Side-chain changes in a minibinder against arsenate reductase

The starting design is a 65-residue minibinder whose first two helices are joined by a long loop. Its target is arsenate reductase from Rhodobacterales, and how it sits there is uncertain, since the prediction does not settle on a reliable placement.

Target sequence: MPCLYNYAIKNKIKENFMQLYGLKTCDSCRKARKALQNQQVEYIDVREGQVPDAVLEAALAQFGDALLNRASTTWRGLDEVARASDPLALLKAHPTLMKRPLIVHDGQMTLGWKPDVAAYYAALPGA

Starting binder sequence: PSAIDRELDRLIDDLRRRLENGGGEDFDNFHPSEDFDHLAQMMRENPVSDRVRRKYERLARKYRQ

This is the structural model for those sequences.
């Protein structure tokens, strides 16, 4: 599977600049932003700003099925044909189906804000 | 009731059960404000019976504060 490092090289993502894809109403996103307040973080609201196709492709390659929030009412309202459609097209049509936060930093990508993810970011230089 | 009305009824019941169970097994991915917004958008875009609309409103009043 392609790694985020190759994506970062191809798309010229800034080495020291984190990108956090989330929503204002997401508690995990708020926790992540607070924990990362000493870092250079570009916050992208997935309803207002578009997640680049290359980022969605890399996230799907790395996280697969885990990227999709099947707990959401949006997912539960889709019929079987829609659910079986191309995941990239589905996430573009329904941005809130992507689990949050999705954080891109230094060629690495993490999903969610569980203790292991929080510990990873707390151990980074400049934390 | 129309097909859309029945679907909204089902989705509201599904959301109620998840709210009563504290978000279920995937707590970190349960975002009820987004779920309410989605239901509200569906109701703006489709004809909805008064019964289903009132059901939504009661649920929102209880949990959307």

All structures and binding effects described here come from a structure prediction model, and none from an experiment. Each round makes a change to the parent sequence, meaning the best design up to that point.

1. What does H31V do in the binder's loop? It scores below the parent sequence. Valine replaces an imidazole ring, which can donate and accept hydrogen bonds, with a branched, nonpolar side chain. Neither design is placed reliably on the target, so the decline cannot be traced to a particular contact. The binder keeps His31.

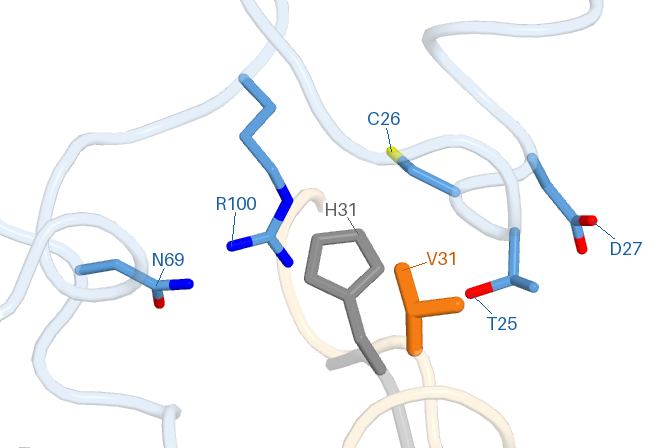
H31V is shown with the old side chain in gray, the new one in orange, and target Thr25, Cys26, Asp27, Asn69 and Arg100 in blue. Only one of the repeated predictions is pictured each time, with dashes for its possible hydrogen bonds; only those that persist from model to model count as bonds in the text.

2. How does D35E, in the binder's second helix, affect the design? It is expected to reduce affinity. Glutamate keeps the negative charge but carries it one methylene farther from the backbone. This suggests that reach matters here, although the docking is too uncertain, before and after, to show what either acid touches. Asp35 stays.

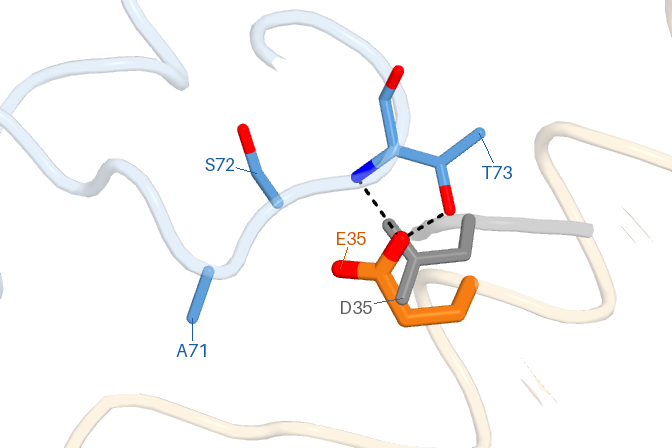
The binder's D35E change appears beside target Ala71, Ser72 and Thr73.

3. What about D35N at the same position? The predicted effect is negative. Asparagine is close to aspartate in size but ends in a neutral amide. There is still no dependable pose to read contacts from, but together with round 2 the result suggests that both the length and the charge of binder Asp35 count. The change is dropped.

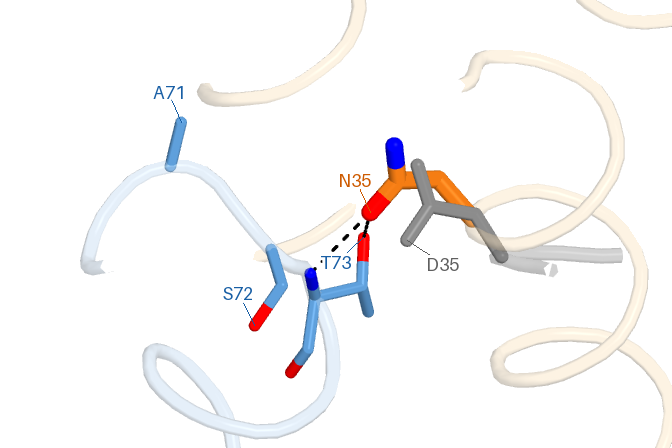
Target Ala71, Ser72 and Thr73 are drawn around the D35N change.

4. How does L11E fare in the binder's first helix? It is computed to be unfavorable. A hydrophobic side chain gives way to a charged one, which is costly to shield from water. Lost nonpolar packing is a possible cause, but neither version has a well-defined position on the target. The parent sequence retains Leu11.

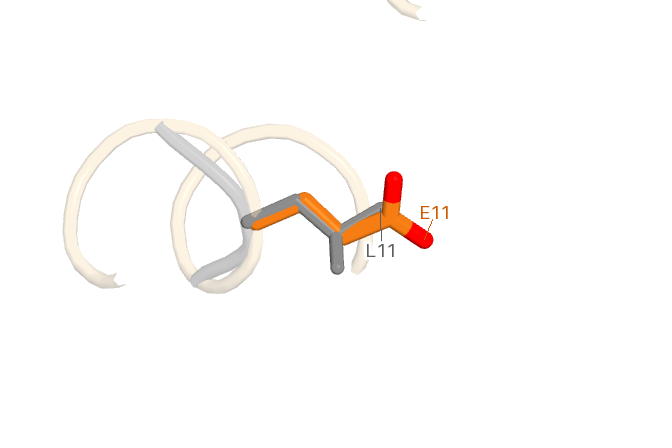
L11E is shown with the old binder laid onto the new pose and no target residue near enough to draw.

5. Does L11D help or hurt? It is predicted to impair binding and is set aside. Aspartate brings the same charge as glutamate on a shorter side chain and is generally less suited to a helix. With the placement still unresolved, the simplest inference from both rounds is that binder position 11 prefers a hydrophobic residue to an acid.

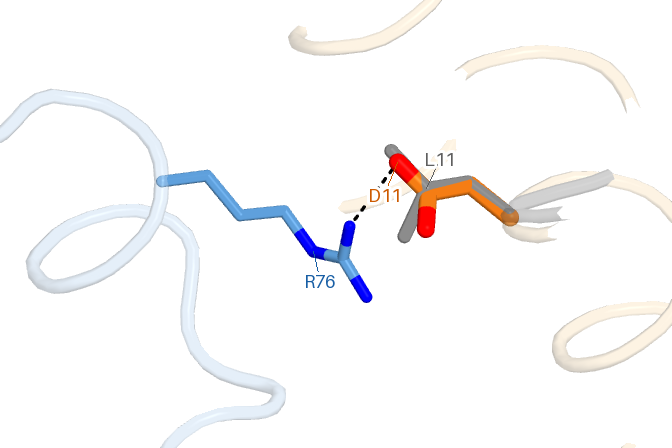
L11D appears near target Arg76, with the old binder superimposed on the new pose.

6. What follows from R18K in the binder's first helix? The variant scores below the parent sequence, which remains the starting design. Lysine preserves the positive charge but lacks arginine's flat guanidinium group, which can donate hydrogen bonds in several directions. No contacts can be trusted in either model, though the result implies that charge alone does not replace binder Arg18.

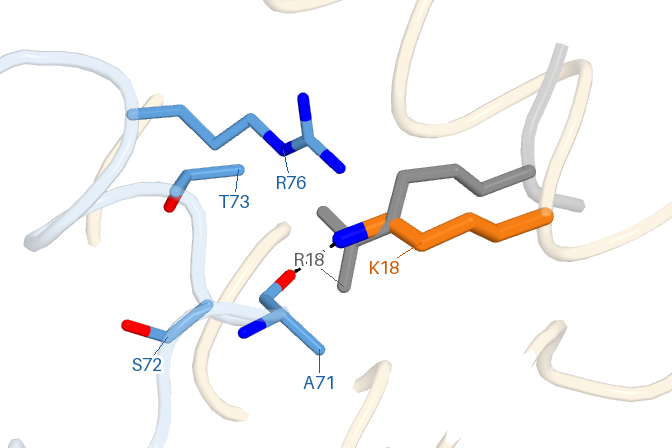
R18K is drawn with target Ala71, Ser72, Thr73 and Arg76.

7. What happens with D28R in the binder's loop? It is expected to enhance affinity, and the variant becomes the parent sequence. With Asp28 the binder has no settled placement, whereas with Arg28 it takes up a pose from which contacts can be read. Yet the new arginine only grazes target Lys114, and both are positively charged, so this contact does not explain the gain. An indirect effect is conceivable, since the binder's loop also carries Glu25 and Asp26, and reversing a nearby charge might alter the shape it prefers.

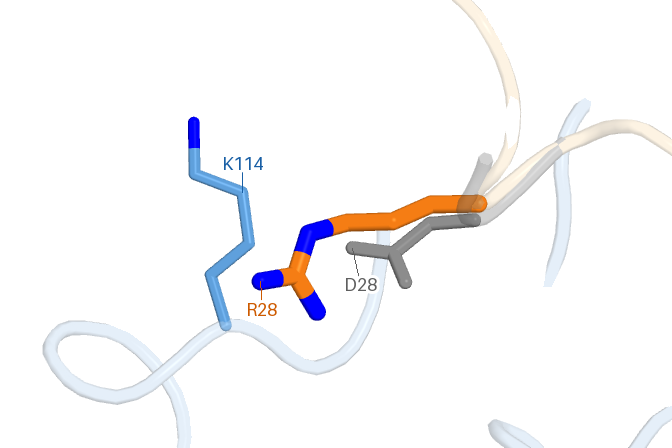
The binder's D28R change is shown next to target Lys114.

8. With Arg28 carried forward, how does R18A fare? It scores far below the new parent sequence. Binder Arg18 hydrogen-bonds to the backbone of target Ala71 and to target Thr73, and it lies against target Arg76 despite their like charges. Alanine's methyl group can neither reach as far nor form those bonds, which probably explains why the pose becomes uncertain. Arg18 is kept.

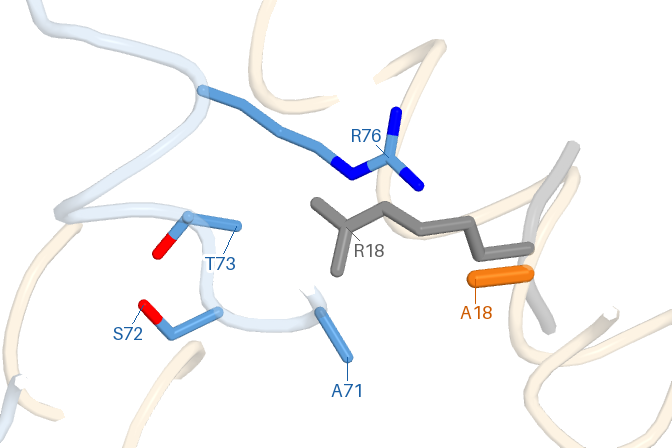
Target Ala71, Ser72, Thr73 and Arg76 accompany this view of R18A.

9. What does reversing the charge with R18D do? The predicted effect is strongly negative, and the parent sequence stands. An acid might seem a better neighbor for target Arg76 than another arginine. However, aspartate is short and cannot donate a hydrogen bond to the backbone of target Ala71, and the variant no longer docks reliably. The reach and bonding of binder Arg18 appear to outweigh any repulsion it suffers.

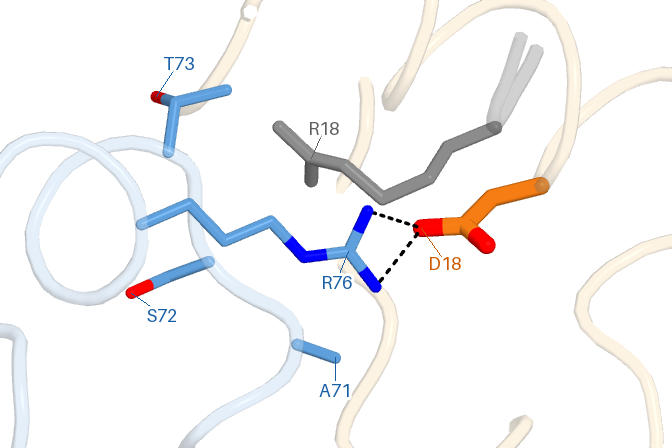
R18D is pictured alongside target Ala71, Ser72, Thr73 and Arg76.

10. How does the design respond to D35K in its second helix? The change is computed to be highly unfavorable. In the parent sequence, binder Asp35 rests against target Thr73 and hydrogen-bonds to both its backbone and its side chain. Lysine is longer, oppositely charged and unable to accept hydrogen bonds when protonated, so it probably cannot reproduce that fit. The variant has no dependable placement and is discarded.

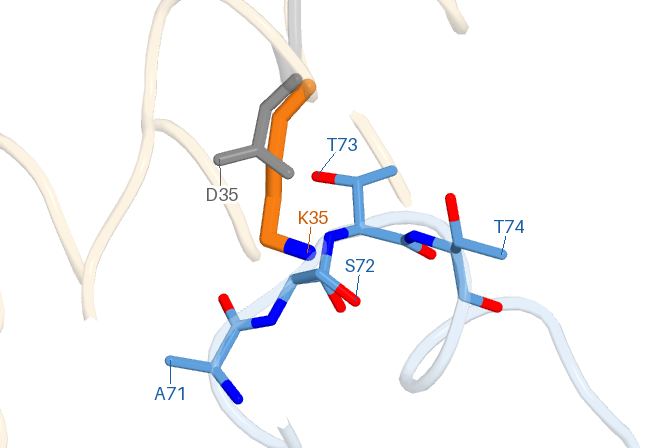
The D35K variant is laid onto the parent's pose, with target Ala71, Ser72, Thr73 and Thr74 drawn.

11. What is the effect of D14P in the binder's first helix? It is predicted to impair binding severely. Binder Asp14 sits against target Arg76 and forms a salt bridge with it. Proline removes the charge and, lacking a backbone amide hydrogen, also tends to break a helix. Either effect could account for the loss of a clear pose, and this round cannot separate them. Asp14 remains.

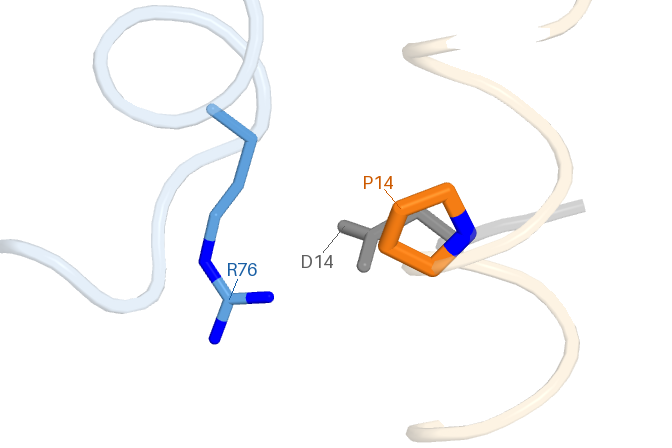
D14P is shown near target Arg76, with the variant overlaid on the parent's pose.

12. Where does D35S rank? It scores far below the parent sequence, which is left as it is. Serine is small and can form hydrogen bonds, but its neutral hydroxyl has less reach than the carboxylate that meets target Thr73, and the binder's placement becomes doubtful. Since glutamate, asparagine and lysine also fall behind their respective parents, the site seems to need aspartate's particular combination of length and charge.

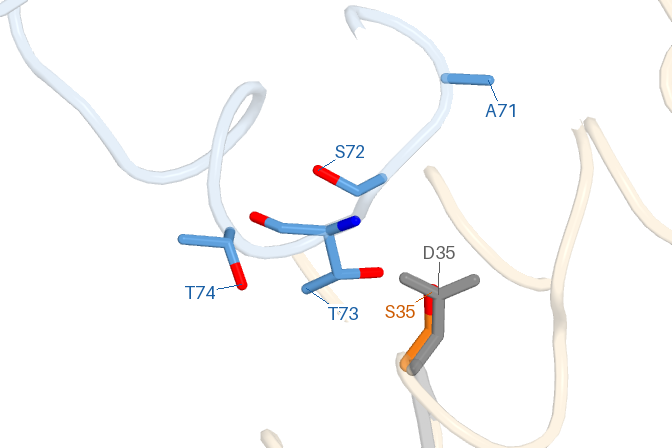
Target Ala71, Ser72, Thr73 and Thr74 are shown with the D35S variant set onto the parent's pose.

13. What comes of R18I in the first helix? It is expected to reduce affinity sharply. Isoleucine offers nonpolar bulk, but its side chain cannot replace the hydrogen bonds to target Ala71 and Thr73, and no convincing pose emerges. Taken with lysine, alanine and aspartate, it points to the long side chain and guanidinium tip as the likely value of binder Arg18, which is retained.

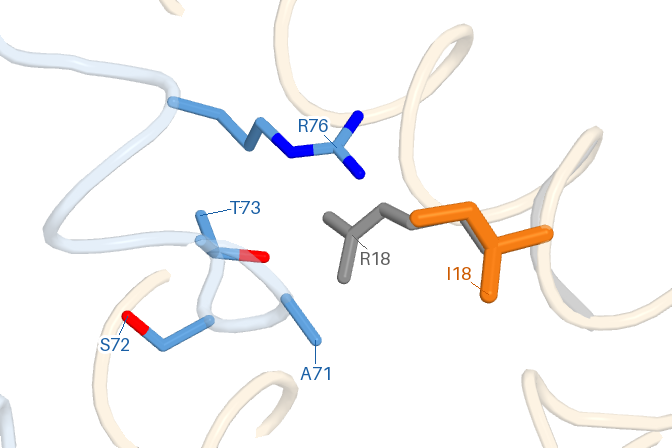
R18I is superimposed on the parent's pose beside target Ala71, Ser72, Thr73 and Arg76.

14. How does E34Y play out in the binder's second helix? Its predicted effect is large and negative. Binder Glu34 lies against target Leu23 and forms a salt bridge with target Arg100, both in loops. Tyrosine could in principle pack against a leucine, but it has no negative charge to offer the arginine. The model cannot place this variant with confidence, plausibly for that reason, and Glu34 stays.

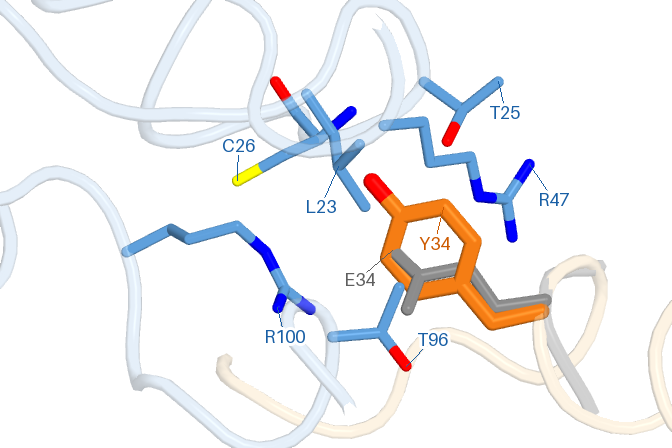
E34Y is laid onto the parent's pose among target Leu23, Thr25, Cys26, Arg47, Thr96 and Arg100.

15. And what does E34W do? It too scores far below the parent sequence and is not carried forward. Tryptophan supplies a broad nonpolar surface but gives up the salt bridge to target Arg100, and the binding arrangement is again unresolved. Its bulk may be an added burden, although the two aromatic changes alone cannot distinguish crowding from loss of charge.

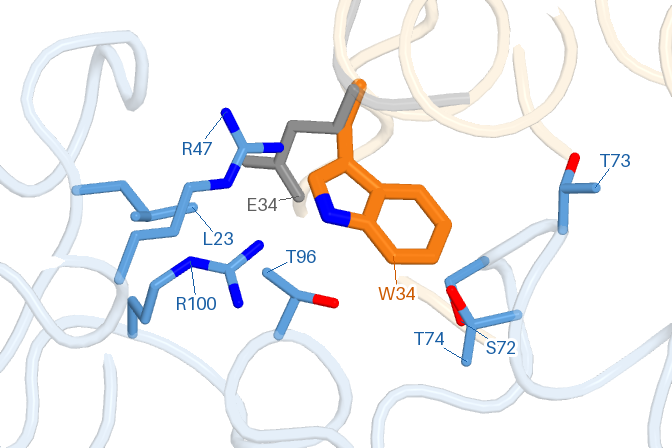
The E34W variant is overlaid on the parent's pose, with target residues including Leu23, Arg47, Thr73, Thr96 and Arg100.

16. How does E34Q compare with the parent sequence? It is computed to be strongly unfavorable, so the binder keeps Glu34. Glutamine has nearly the size and shape of glutamate and should fit beside target Leu23, but it cannot form a salt bridge with target Arg100. That even this close match loses a reliable pose suggests that negative charge is the main requirement here.

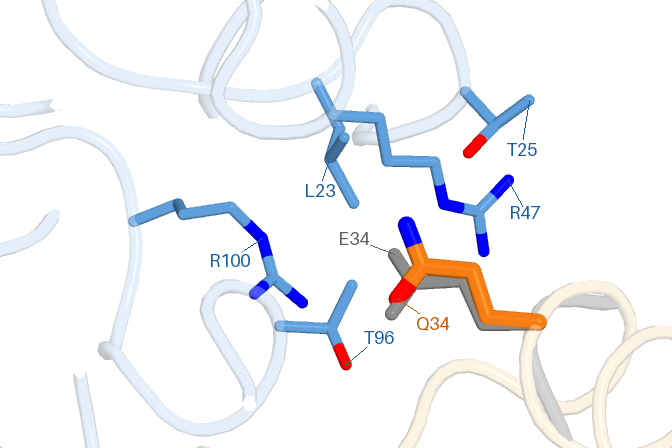
Target Leu23, Thr25, Arg47, Thr96 and Arg100 surround E34Q, shown on the parent's pose.

17. What results from E34N? It is predicted to impair binding greatly, and the parent sequence is unchanged. Asparagine is both neutral and shorter than glutamate, and this variant also lacks a trustworthy placement. The replacements tried at binder position 34 vary widely in size, but all remove the charge that pairs with target Arg100, making that the likeliest shared cause.

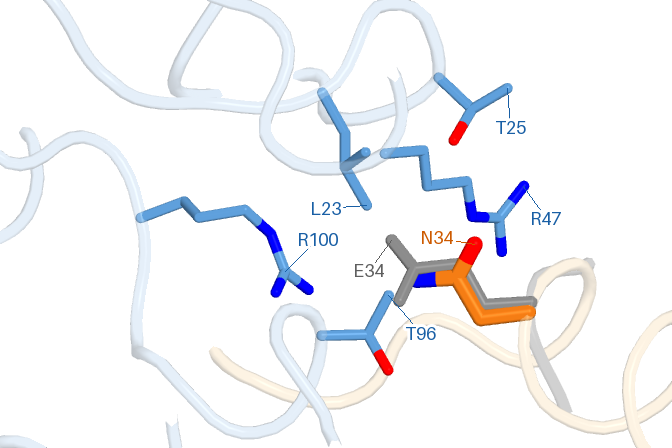
E34N is set onto the parent's pose near target Leu23, Thr25, Arg47, Thr96 and Arg100.

18. What does H38Y do in the binder's second helix? It is expected to enhance affinity greatly, and the variant becomes the parent sequence. Binder His38 rests on target Thr73 and Thr74, and Tyr38 lies against the same residues. The larger, more hydrophobic ring may cover the threonines' nonpolar surfaces more fully. That is an inference, as the unchanged contact partners do not by themselves explain so large a gain.

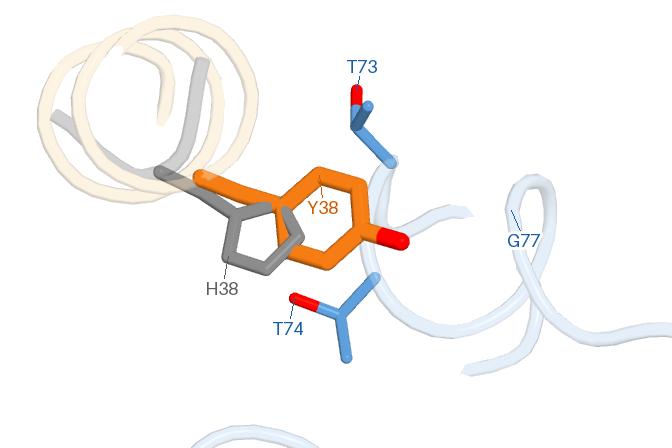
H38Y is shown with target Thr73, Thr74 and Gly77.

The best design overall is D28R/H38Y. It scores far above the starting design, and its interface is predicted with confidence.

Final binder sequence: PSAIDRELDRLIDDLRRRLENGGGEDFRNFHPSEDFDYLAQMMRENPVSDRVRRKYERLARKYRQ

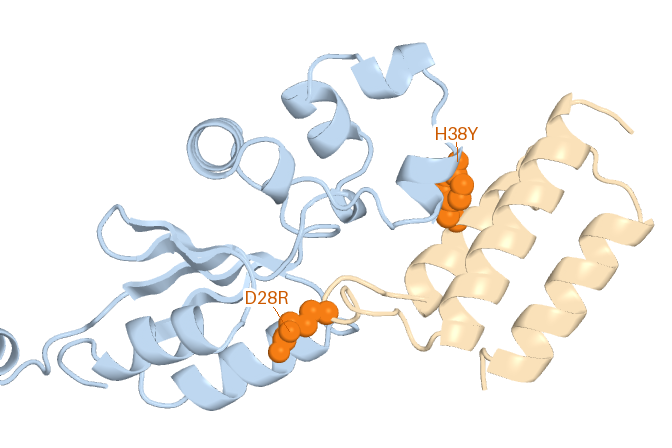
The whole final complex is shown with the target in pale blue, the binder in pale orange, and the side chains changed by D28R/H38Y as orange spheres.

The predictions favor a binder that gathers its first two helices around the target's helical stretch from Thr73 to Gly77. On the first helix, binder Leu11 provides hydrophobic packing against target Thr73, Arg76 and Gly77, while binder Asp14 supplies an acid for target Arg76. Binder position 18 favors arginine, which hydrogen-bonds to the backbone of target Ala71 and to target Thr73. On the second helix, the preferred residues are aspartate at position 35, bonded to target Thr73, and tyrosine at position 38, covering target Thr73 and Thr74. Binder Arg10 bonds to the backbone of target Arg76 and binder Leu39 touches target Thr73, though neither is varied here.

Toward the target's loops, the predictions favor glutamate at binder position 34, which in the final model pairs with target Arg100, hydrogen-bonds to target Thr25 and lies against target Leu23. Binder His31 also bonds to target Arg100 and rests on target Cys26, and the untested binder Asn29 meets target Asn69 and Lys99. Arginine is preferred to aspartate at binder position 28, where it ends up against target Lys114, for reasons that remain unclear.

The changes to avoid in the binder, on these predictions, are acids at position 11, proline at 14, valine at 31, neutral residues at 34, and replacement of Arg18 or Asp35. Even close chemical relatives score below the original residues at positions 18, 34 and 35, so the modelled interface appears to depend on matching length, charge and hydrogen-bonding geometry together.